Biochemist: Which surface of the target, an antibiotic biosynthesis monooxygenase from Pseudomonadota, does this nanobody cover?

The target sequence is: MGALASMGATPRSATGWGKTMIVVQGWVHVHEGDREKLREAARVLVEETRKERGNLAYAFAEDFNDPGLFHIVERWADEEAVAAHMLSPAIAAFLPQLSALREVRLRIARYDTPEERVLMEL

The starting nanobody is: DVQLQESGGGSVQAGGSLTLSCTASGLVSRLFVEGWYRQAPGKERELIATISSDGYAFYKDSVQGRFIITRDNTGDNTKSTVTLQMNRLKPEDTAVYYCNTLTGSSGTLTWGQGTRVTVSS

Backbone model:
Amino acid sequence: MGALASMGATPRSATGWGKTMIVVQGWVHVHEGDREKLREAARVLVEETRKERGNLAYAFAEDFNDPGLFHIVERWADEEAVAAHMLSPAIAAFLPQLSALREVRLRIARYDTPEERVLMEL
Amino acid sequence: DVQLQESGGGSVQAGGSLTLSCTASGLVSRLFVEGWYRQAPGKERELIATISSDGYAFYKDSVQGRFIITRDNTGDNTKSTVTLQMNRLKPEDTAVYYCNTLTGSSGTLTWGQGTRVTVSS
Repeated sequence: MGALASMGATPRSATGWGKTMIVVQGWVHVHEGDREKLREAARVLVEETRKERGNLAYAFAEDFNDPGLFHIVERWADEEAVAAHMLSPAIAAFLPQLSALREVRLRIARYDTPEERVLMEL
Repeated sequence: DVQLQESGGGSVQAGGSLTLSCTASGLVSRLFVEGWYRQAPGKERELIATISSDGYAFYKDSVQGRFIITRDNTGDNTKSTVTLQMNRLKPEDTAVYYCNTLTGSSGTLTWGQGTRVTVSS
């Protein structure tokens, strides 16, 4: 988790000013028989992470069609919040639980965006 | 597990430079991220820089452009050294500086003992 390390620093905009909201999206896949263990470990991680400064959204969601696949969605107000999260007690508690599971594969990516544009709200 | 030792603190006049080192020993091949925090007298500890295992660095705005974090893995799985080069130091940089690490497989969050930096005007 917290694999934001694959993204380099984003240059500032041509106008010389920009705030970016950070979207993190990814997935983790484990052996089907370990999905309940991942579910419980992720529930705790989500609960604690939502309390952190700068977290705007944090969720794991199970894929209906692949019982070992969990999608991950995060939104963060700024890079400091993401950096602190990567050194947080919640991540520290989660990592050994994840590494103990079978056939773990994951990919997590970061996207910097200047603003949220709401397309629909009911 | 991992043990940390900070060094390089001391006193310097404003405008000067110092280099802090954080040497991690033990099972360092599994380090996920390393960070530097500081705590000024009467204030809360604040994160100022991190470096991830792939070399991506974060800096807090107050130190961006003045501080440089680097990591040197000497090819030996027993030691990793992270340095914080602090340039153009200001009196408000006066603090005790702490490094910490998070290991990827064990989830161990480890803190160093701290090294004092004093910047006089």

Structural biologist: Mainly a helical stretch from target E79 to S99. At its acidic end, binder Y56 and F58 lie against target E79, and binder K60 forms a salt bridge with target E80. Further along, the CDR1 and CDR3 loops cover a hydrophobic patch that includes target M86, L87, I91 and L95. All structures and binding effects here are computed predictions, not experimental findings.

Biochemist: Each trial is compared with the parent, the best design so far. What does the nanobody mutation G104->I do?

Structural biologist: G104, in CDR3, grazes target L95. Predicted binding is about the same, so the parent stays. The isoleucine only brushes target L95 and S99, probably burying too little surface to matter.

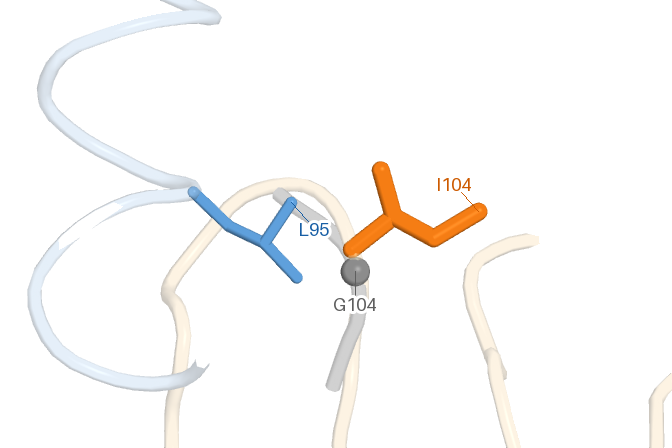
G104->I beside target L95, with the old side chain in gray, the new one in orange and target residues in blue. Here and below, any dashes link polar atoms that lie close in one sampled model; a bond that most other predictions lack is treated as absent in the text.

Biochemist: What about D54->N + L109->P?

Structural biologist: D54, in CDR2, lightly touches target A5, while L109, in CDR3, rests on target L87. The modelled interface deteriorates sharply, and the pair is dropped. Neither new residue holds a steady contact, the nanobody shifts, and binder N100 also leaves target L87. The effects of removing a charge and constraining the backbone cannot be separated here.

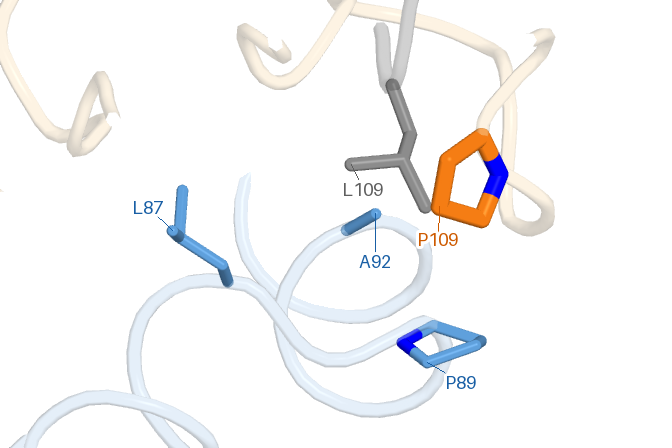
L109->P with target L87, P89 and A92.

Biochemist: And S52->I + S106->V?

Structural biologist: S52, in CDR2, has no stable partner, and S106, in CDR3, skims target P96. This pair underperforms badly in silico. The valine still skims that proline and the isoleucine meets target M86, but the pose moves and binder N100 loses its packing on target L87. Bulk at 52 may displace the nanobody, though either mutation could be responsible.

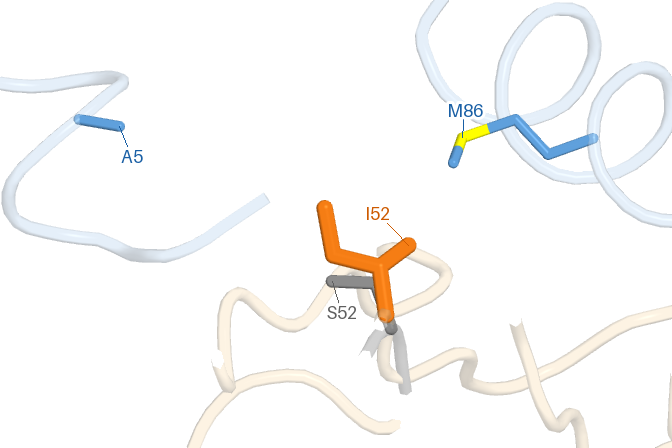
S52->I with target A5 and M86.

Biochemist: How does Y56->K fare?

Structural biologist: Y56, in CDR2, hydrogen-bonds to target E79 and R110 and lies against E79. The mutation is predicted to weaken binding. Lysine finds no lasting contact. Although its charge could complement the glutamate, its flexibility and the nearby arginine may work against that pairing.

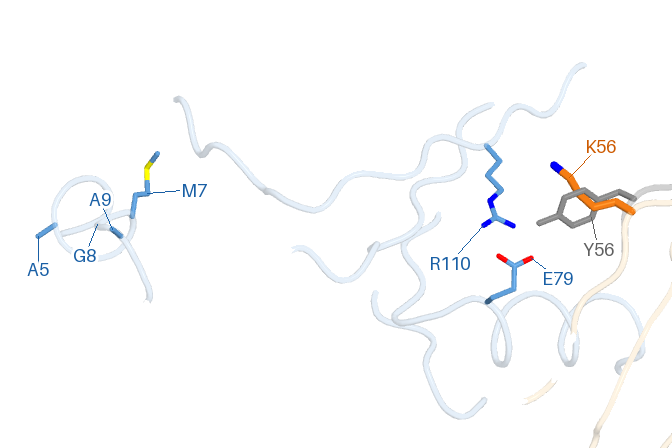
Y56->K with target E79, R110 and N-terminal residues including A5 and M7.

Biochemist: What happens with F58->G + S105->L?

Structural biologist: F58, in CDR2, covers target E79, E80 and A83, and S105, in CDR3, makes a backbone hydrogen bond to target S99. The design underperforms the parent in silico. Leucine keeps that bond and adds packing, but glycine only grazes target T15 and W17. The nanobody shifts toward target A14 and W17, losing binder Y56's bond to target R110 and binder N100's contact with target L87. Removing the ring plausibly loosens the pose, though this trial does not isolate it.

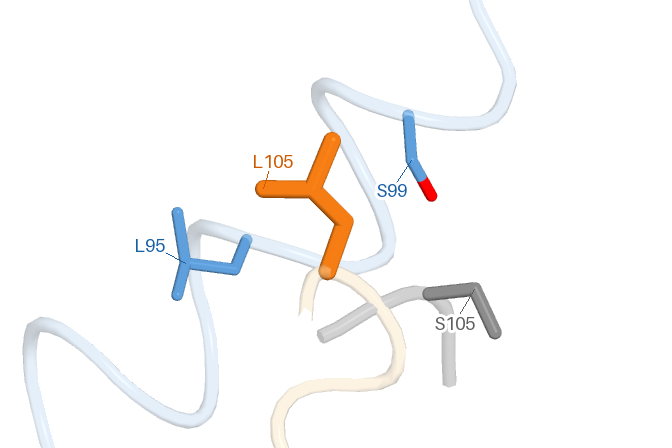
S105->L with target L95 and S99.

Biochemist: What about G104->I + L109->P?

Structural biologist: The parent is still the starting design, with G104 grazing target L95 and L109 resting on target L87. Together the mutations are predicted to strengthen binding, and both are carried forward. Isoleucine brushes target L95, P96 and S99, proline has no steady partner, and binder N100 loses its packing on target L87. These contacts don't explain the gain. Since isoleucine alone is neutral, proline appears to help in its company, perhaps by shaping the loop.

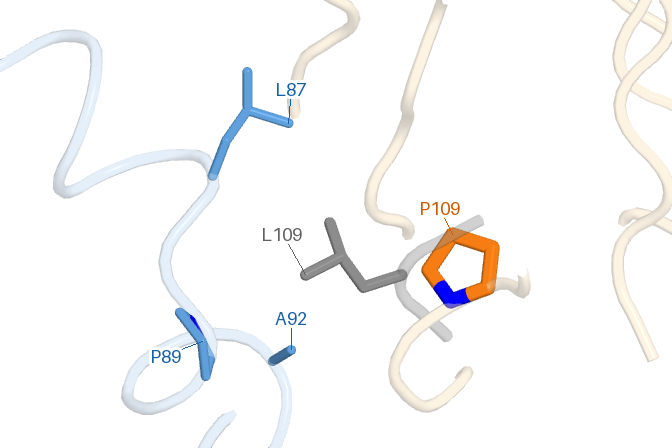
L109->P, made alongside G104->I, with target L87, P89 and A92.

Biochemist: What does G107->W do to this parent?

Structural biologist: G107, in CDR3, sits at the fringe of target A92 and P96. Binding is predicted to weaken greatly, even though tryptophan packs against both and hydrogen-bonds to the backbone of A92. The loop may need a conformation that glycine adopts more easily.

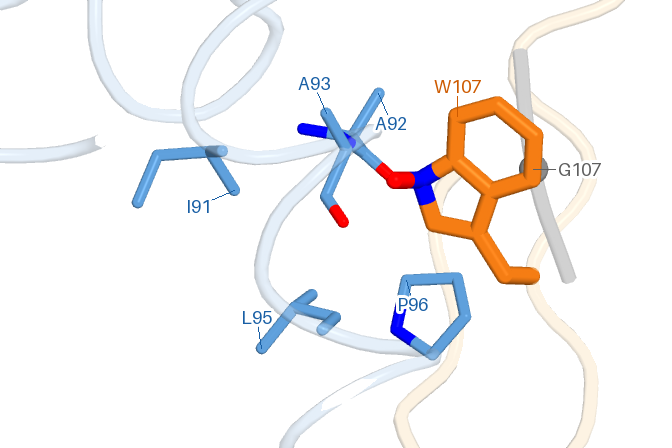
G107->W with target I91, A92, A93, L95 and P96.

Biochemist: And Y56->L + T101->A?

Structural biologist: Y56 bonds to and lies against target E79 and R110, while T101, in CDR3, just reaches target L87. The computed result is essentially level, so the parent stays. Leucine loses the tyrosine's contacts and alanine remains marginal, but binder T50 settles on target L87 and binder P109 on target P89. That packing may offset the loss.

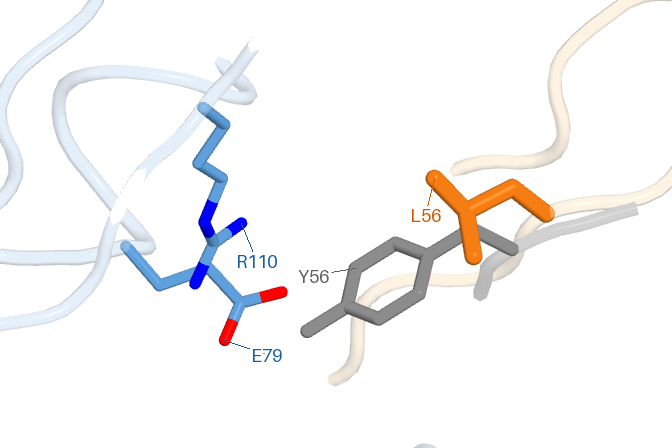
Y56->L with target E79 and R110.

Biochemist: How about I104->L?

Structural biologist: I104 brushes target L95, P96 and S99. Predicted binding hardly changes, and isoleucine is retained. Leucine sits more firmly against target L95, but the two hydrophobic isomers seem interchangeable here.

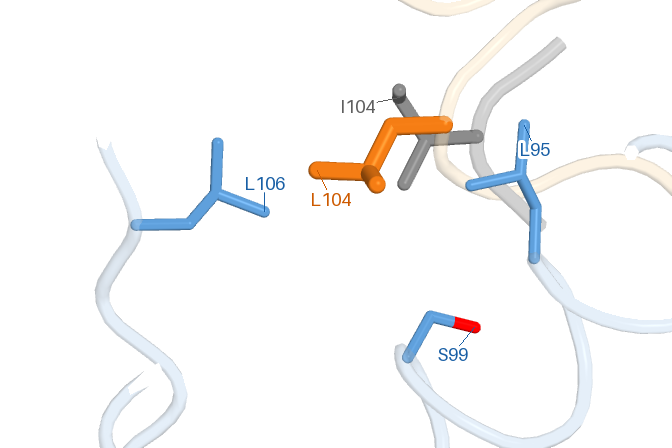
I104->L with target L95, S99 and L106.

Biochemist: What comes of S52->W?

Structural biologist: In this parent, S52 lightly touches target M86. The modelled interface deteriorates. Tryptophan covers target V82, A83 and M86, and binder T50 and I104 gain packing, but binder F58 loses target A83. The large ring may win its contacts at the expense of a better existing fit.

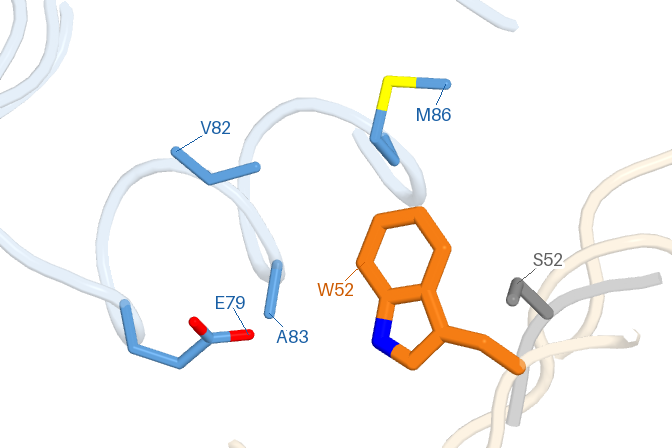
S52->W with target E79, V82, A83 and M86.

Biochemist: And L102->F?

Structural biologist: L102, in CDR3, nestles against target I91 and A92. The mutant underperforms by a wide margin in silico. Phenylalanine keeps both contacts and adds target L95, so the likely problem is shape: a rigid ring may be too bulky to sit comfortably against this helix.

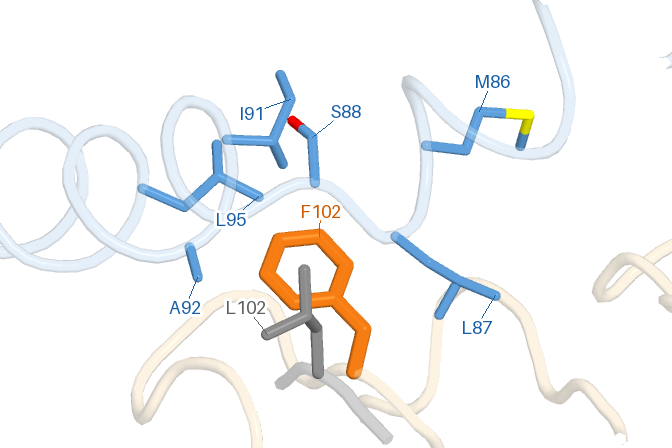
L102->F with target M86, L87, I91, A92 and L95.

Biochemist: What about S52->R?

Structural biologist: Again the serine has only its glancing contact with target M86. Arginine is predicted to weaken binding severely. It finds no stable partner, and a long, charged side chain probably suits this hydrophobic neighborhood poorly.

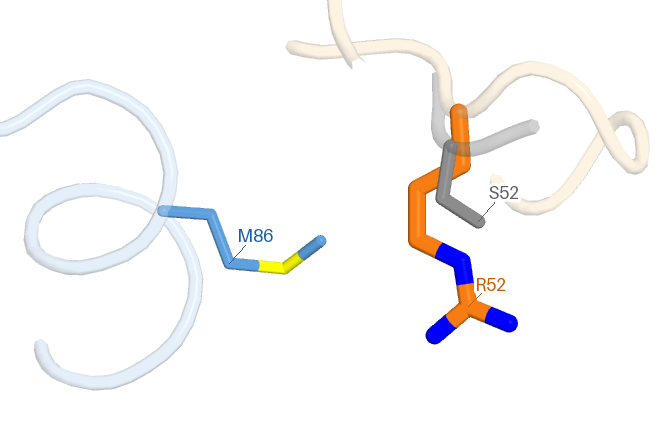
S52->R with target M86.

Biochemist: What does T50->A do?

Structural biologist: T50, in CDR2, makes only faint contact with target A83 and L87. The modelled interface deteriorates greatly. Alanine touches the same residues just as faintly, so the contacts offer no explanation. Threonine's branch or hydroxyl may support neighboring binder side chains.

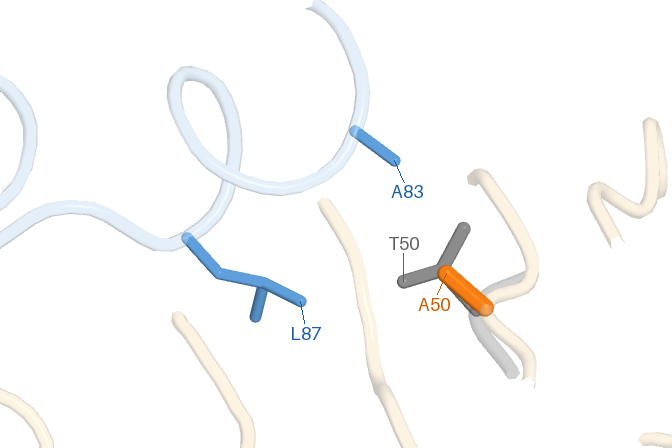
T50->A with target A83 and L87.

Biochemist: And N100->S?

Structural biologist: N100, in CDR3, now only grazes target L87. The mutant outperforms in silico and becomes the parent. Serine grazes the same leucine, but binder G107 gains a backbone-to-backbone hydrogen bond with target A93, and binder P109 rests on target P89. A smaller residue at the loop's base may let the rest settle against the helix.

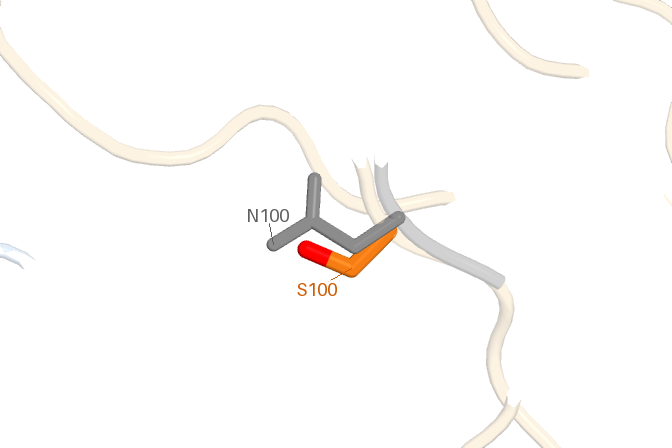
N100->S, with the previous binder laid onto the new pose and no target residue close enough to draw.

Biochemist: How does L102->V fare?

Structural biologist: In this parent, L102 contacts target L87, I91, A92 and L95. The modelled interface improves, and valine is carried forward. It keeps only target L87 and A92, while binder F32 and I104 close onto target L95. The shorter side chain apparently makes room for its neighbors to pack.

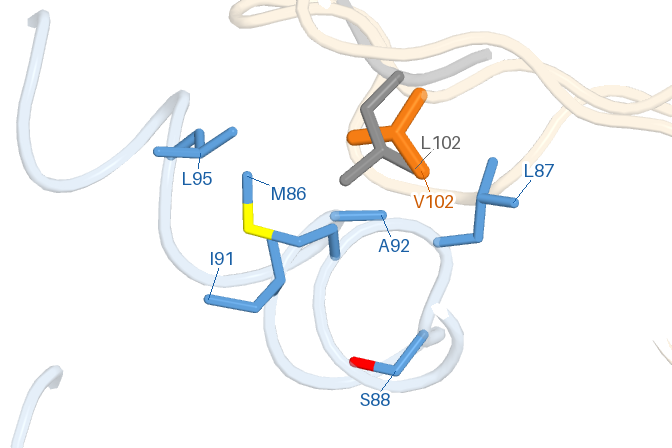
L102->V with target M86, L87, I91, A92 and L95.

Biochemist: What about Y56->H + F58->E?

Structural biologist: Y56 hydrogen-bonds to target E79 and R110, and F58 spans target E79, E80 and A83. The pair is predicted to weaken binding drastically. Histidine holds no steady contact, and glutamate presses its negative charge close to target E79, although binder L47 gains target L87. Repulsion and lost hydrogen bonds probably both contribute.

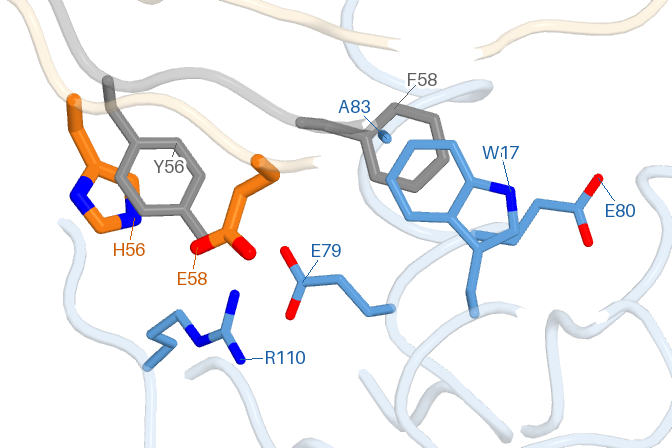
Y56->H + F58->E with target W17, E79, E80, A83 and R110.

Biochemist: And V33->W?

Structural biologist: V33, in CDR1, sits on target M86 and L87. The mutant heavily underperforms in silico. The nanobody cannot be placed reliably, so its new contacts are unknown. Tryptophan may simply be too large for this central position.

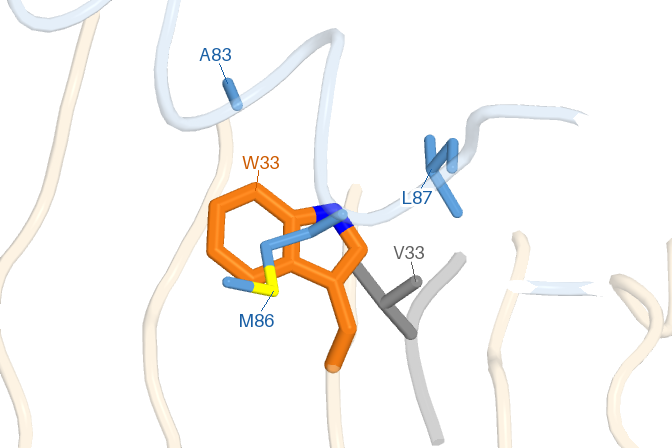
V33->W with target A83, M86 and L87.

Biochemist: What happens with V102->M?

Structural biologist: V102 rests against target L87 and A92. The modelled interface deteriorates steeply, so valine stays. Methionine also reaches target I91 and L95, but binder F32 loses I91, binder I104 loses L95, and binder G107 loses its bond to target A93. As with leucine and phenylalanine, a larger side chain seems to fit less well than valine despite reaching further.

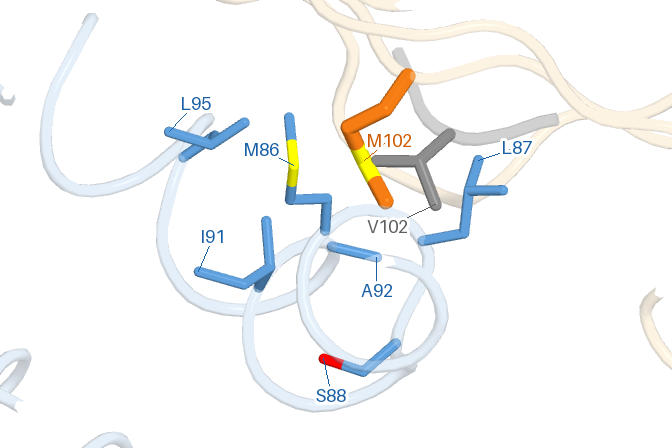
V102->M with target M86, L87, I91, A92 and L95.

Biochemist: Which design is best overall?

Structural biologist: The one carrying N100->S + L102->V + G104->I + L109->P, all in CDR3. It far outperforms the starting nanobody in silico, and its interface is predicted with confidence.

Its sequence is: DVQLQESGGGSVQAGGSLTLSCTASGLVSRLFVEGWYRQAPGKERELIATISSDGYAFYKDSVQGRFIITRDNTGDNTKSTVTLQMNRLKPEDTAVYYCSTVTISSGTPTWGQGTRVTVSS

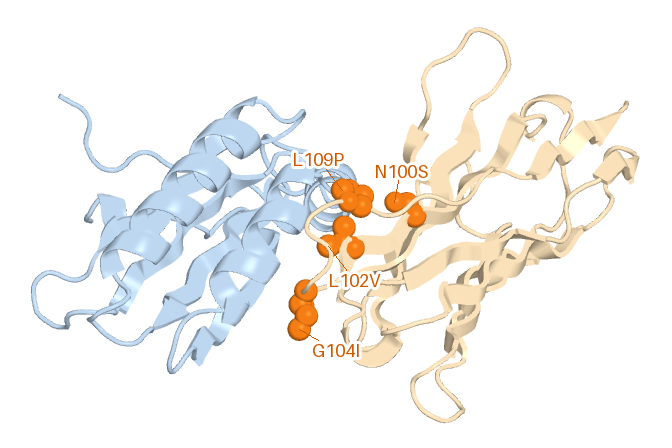
The whole final complex, with the target in pale blue, the binder in pale orange and side chains that differ from the start as orange spheres.

Biochemist: So what does this target want from a binder?

Structural biologist: The predictions favor compact hydrophobic residues at the center. Binder V33 and V102, with framework Y37, cover target L87, leaving binder F32 room to reach target M86, I91 and L95. An aliphatic residue at binder 104 also meets target L95, and framework L47 covers target A83 and A84.

At the acidic end, they favor aromatic binder Y56 and F58 against target E79, with the tyrosine also bonding to target R110, and positive binder K60 opposite target E80. Leucine at 56 is tolerated alongside T101->A. In CDR3, they favor a small serine at 100, glycine at 107 for its backbone bond to target A93, and, with I104 present, proline at 109 against target P89 and A92.

They also favor keeping binder T50 and a small S52, while avoiding bulk at binder 33, 102 and 107, lysine at 56 and probably negative charge at 58. On this surface, a side chain that adds contacts of its own often lowers predicted binding, so judge each mutation by how its neighbors fit too.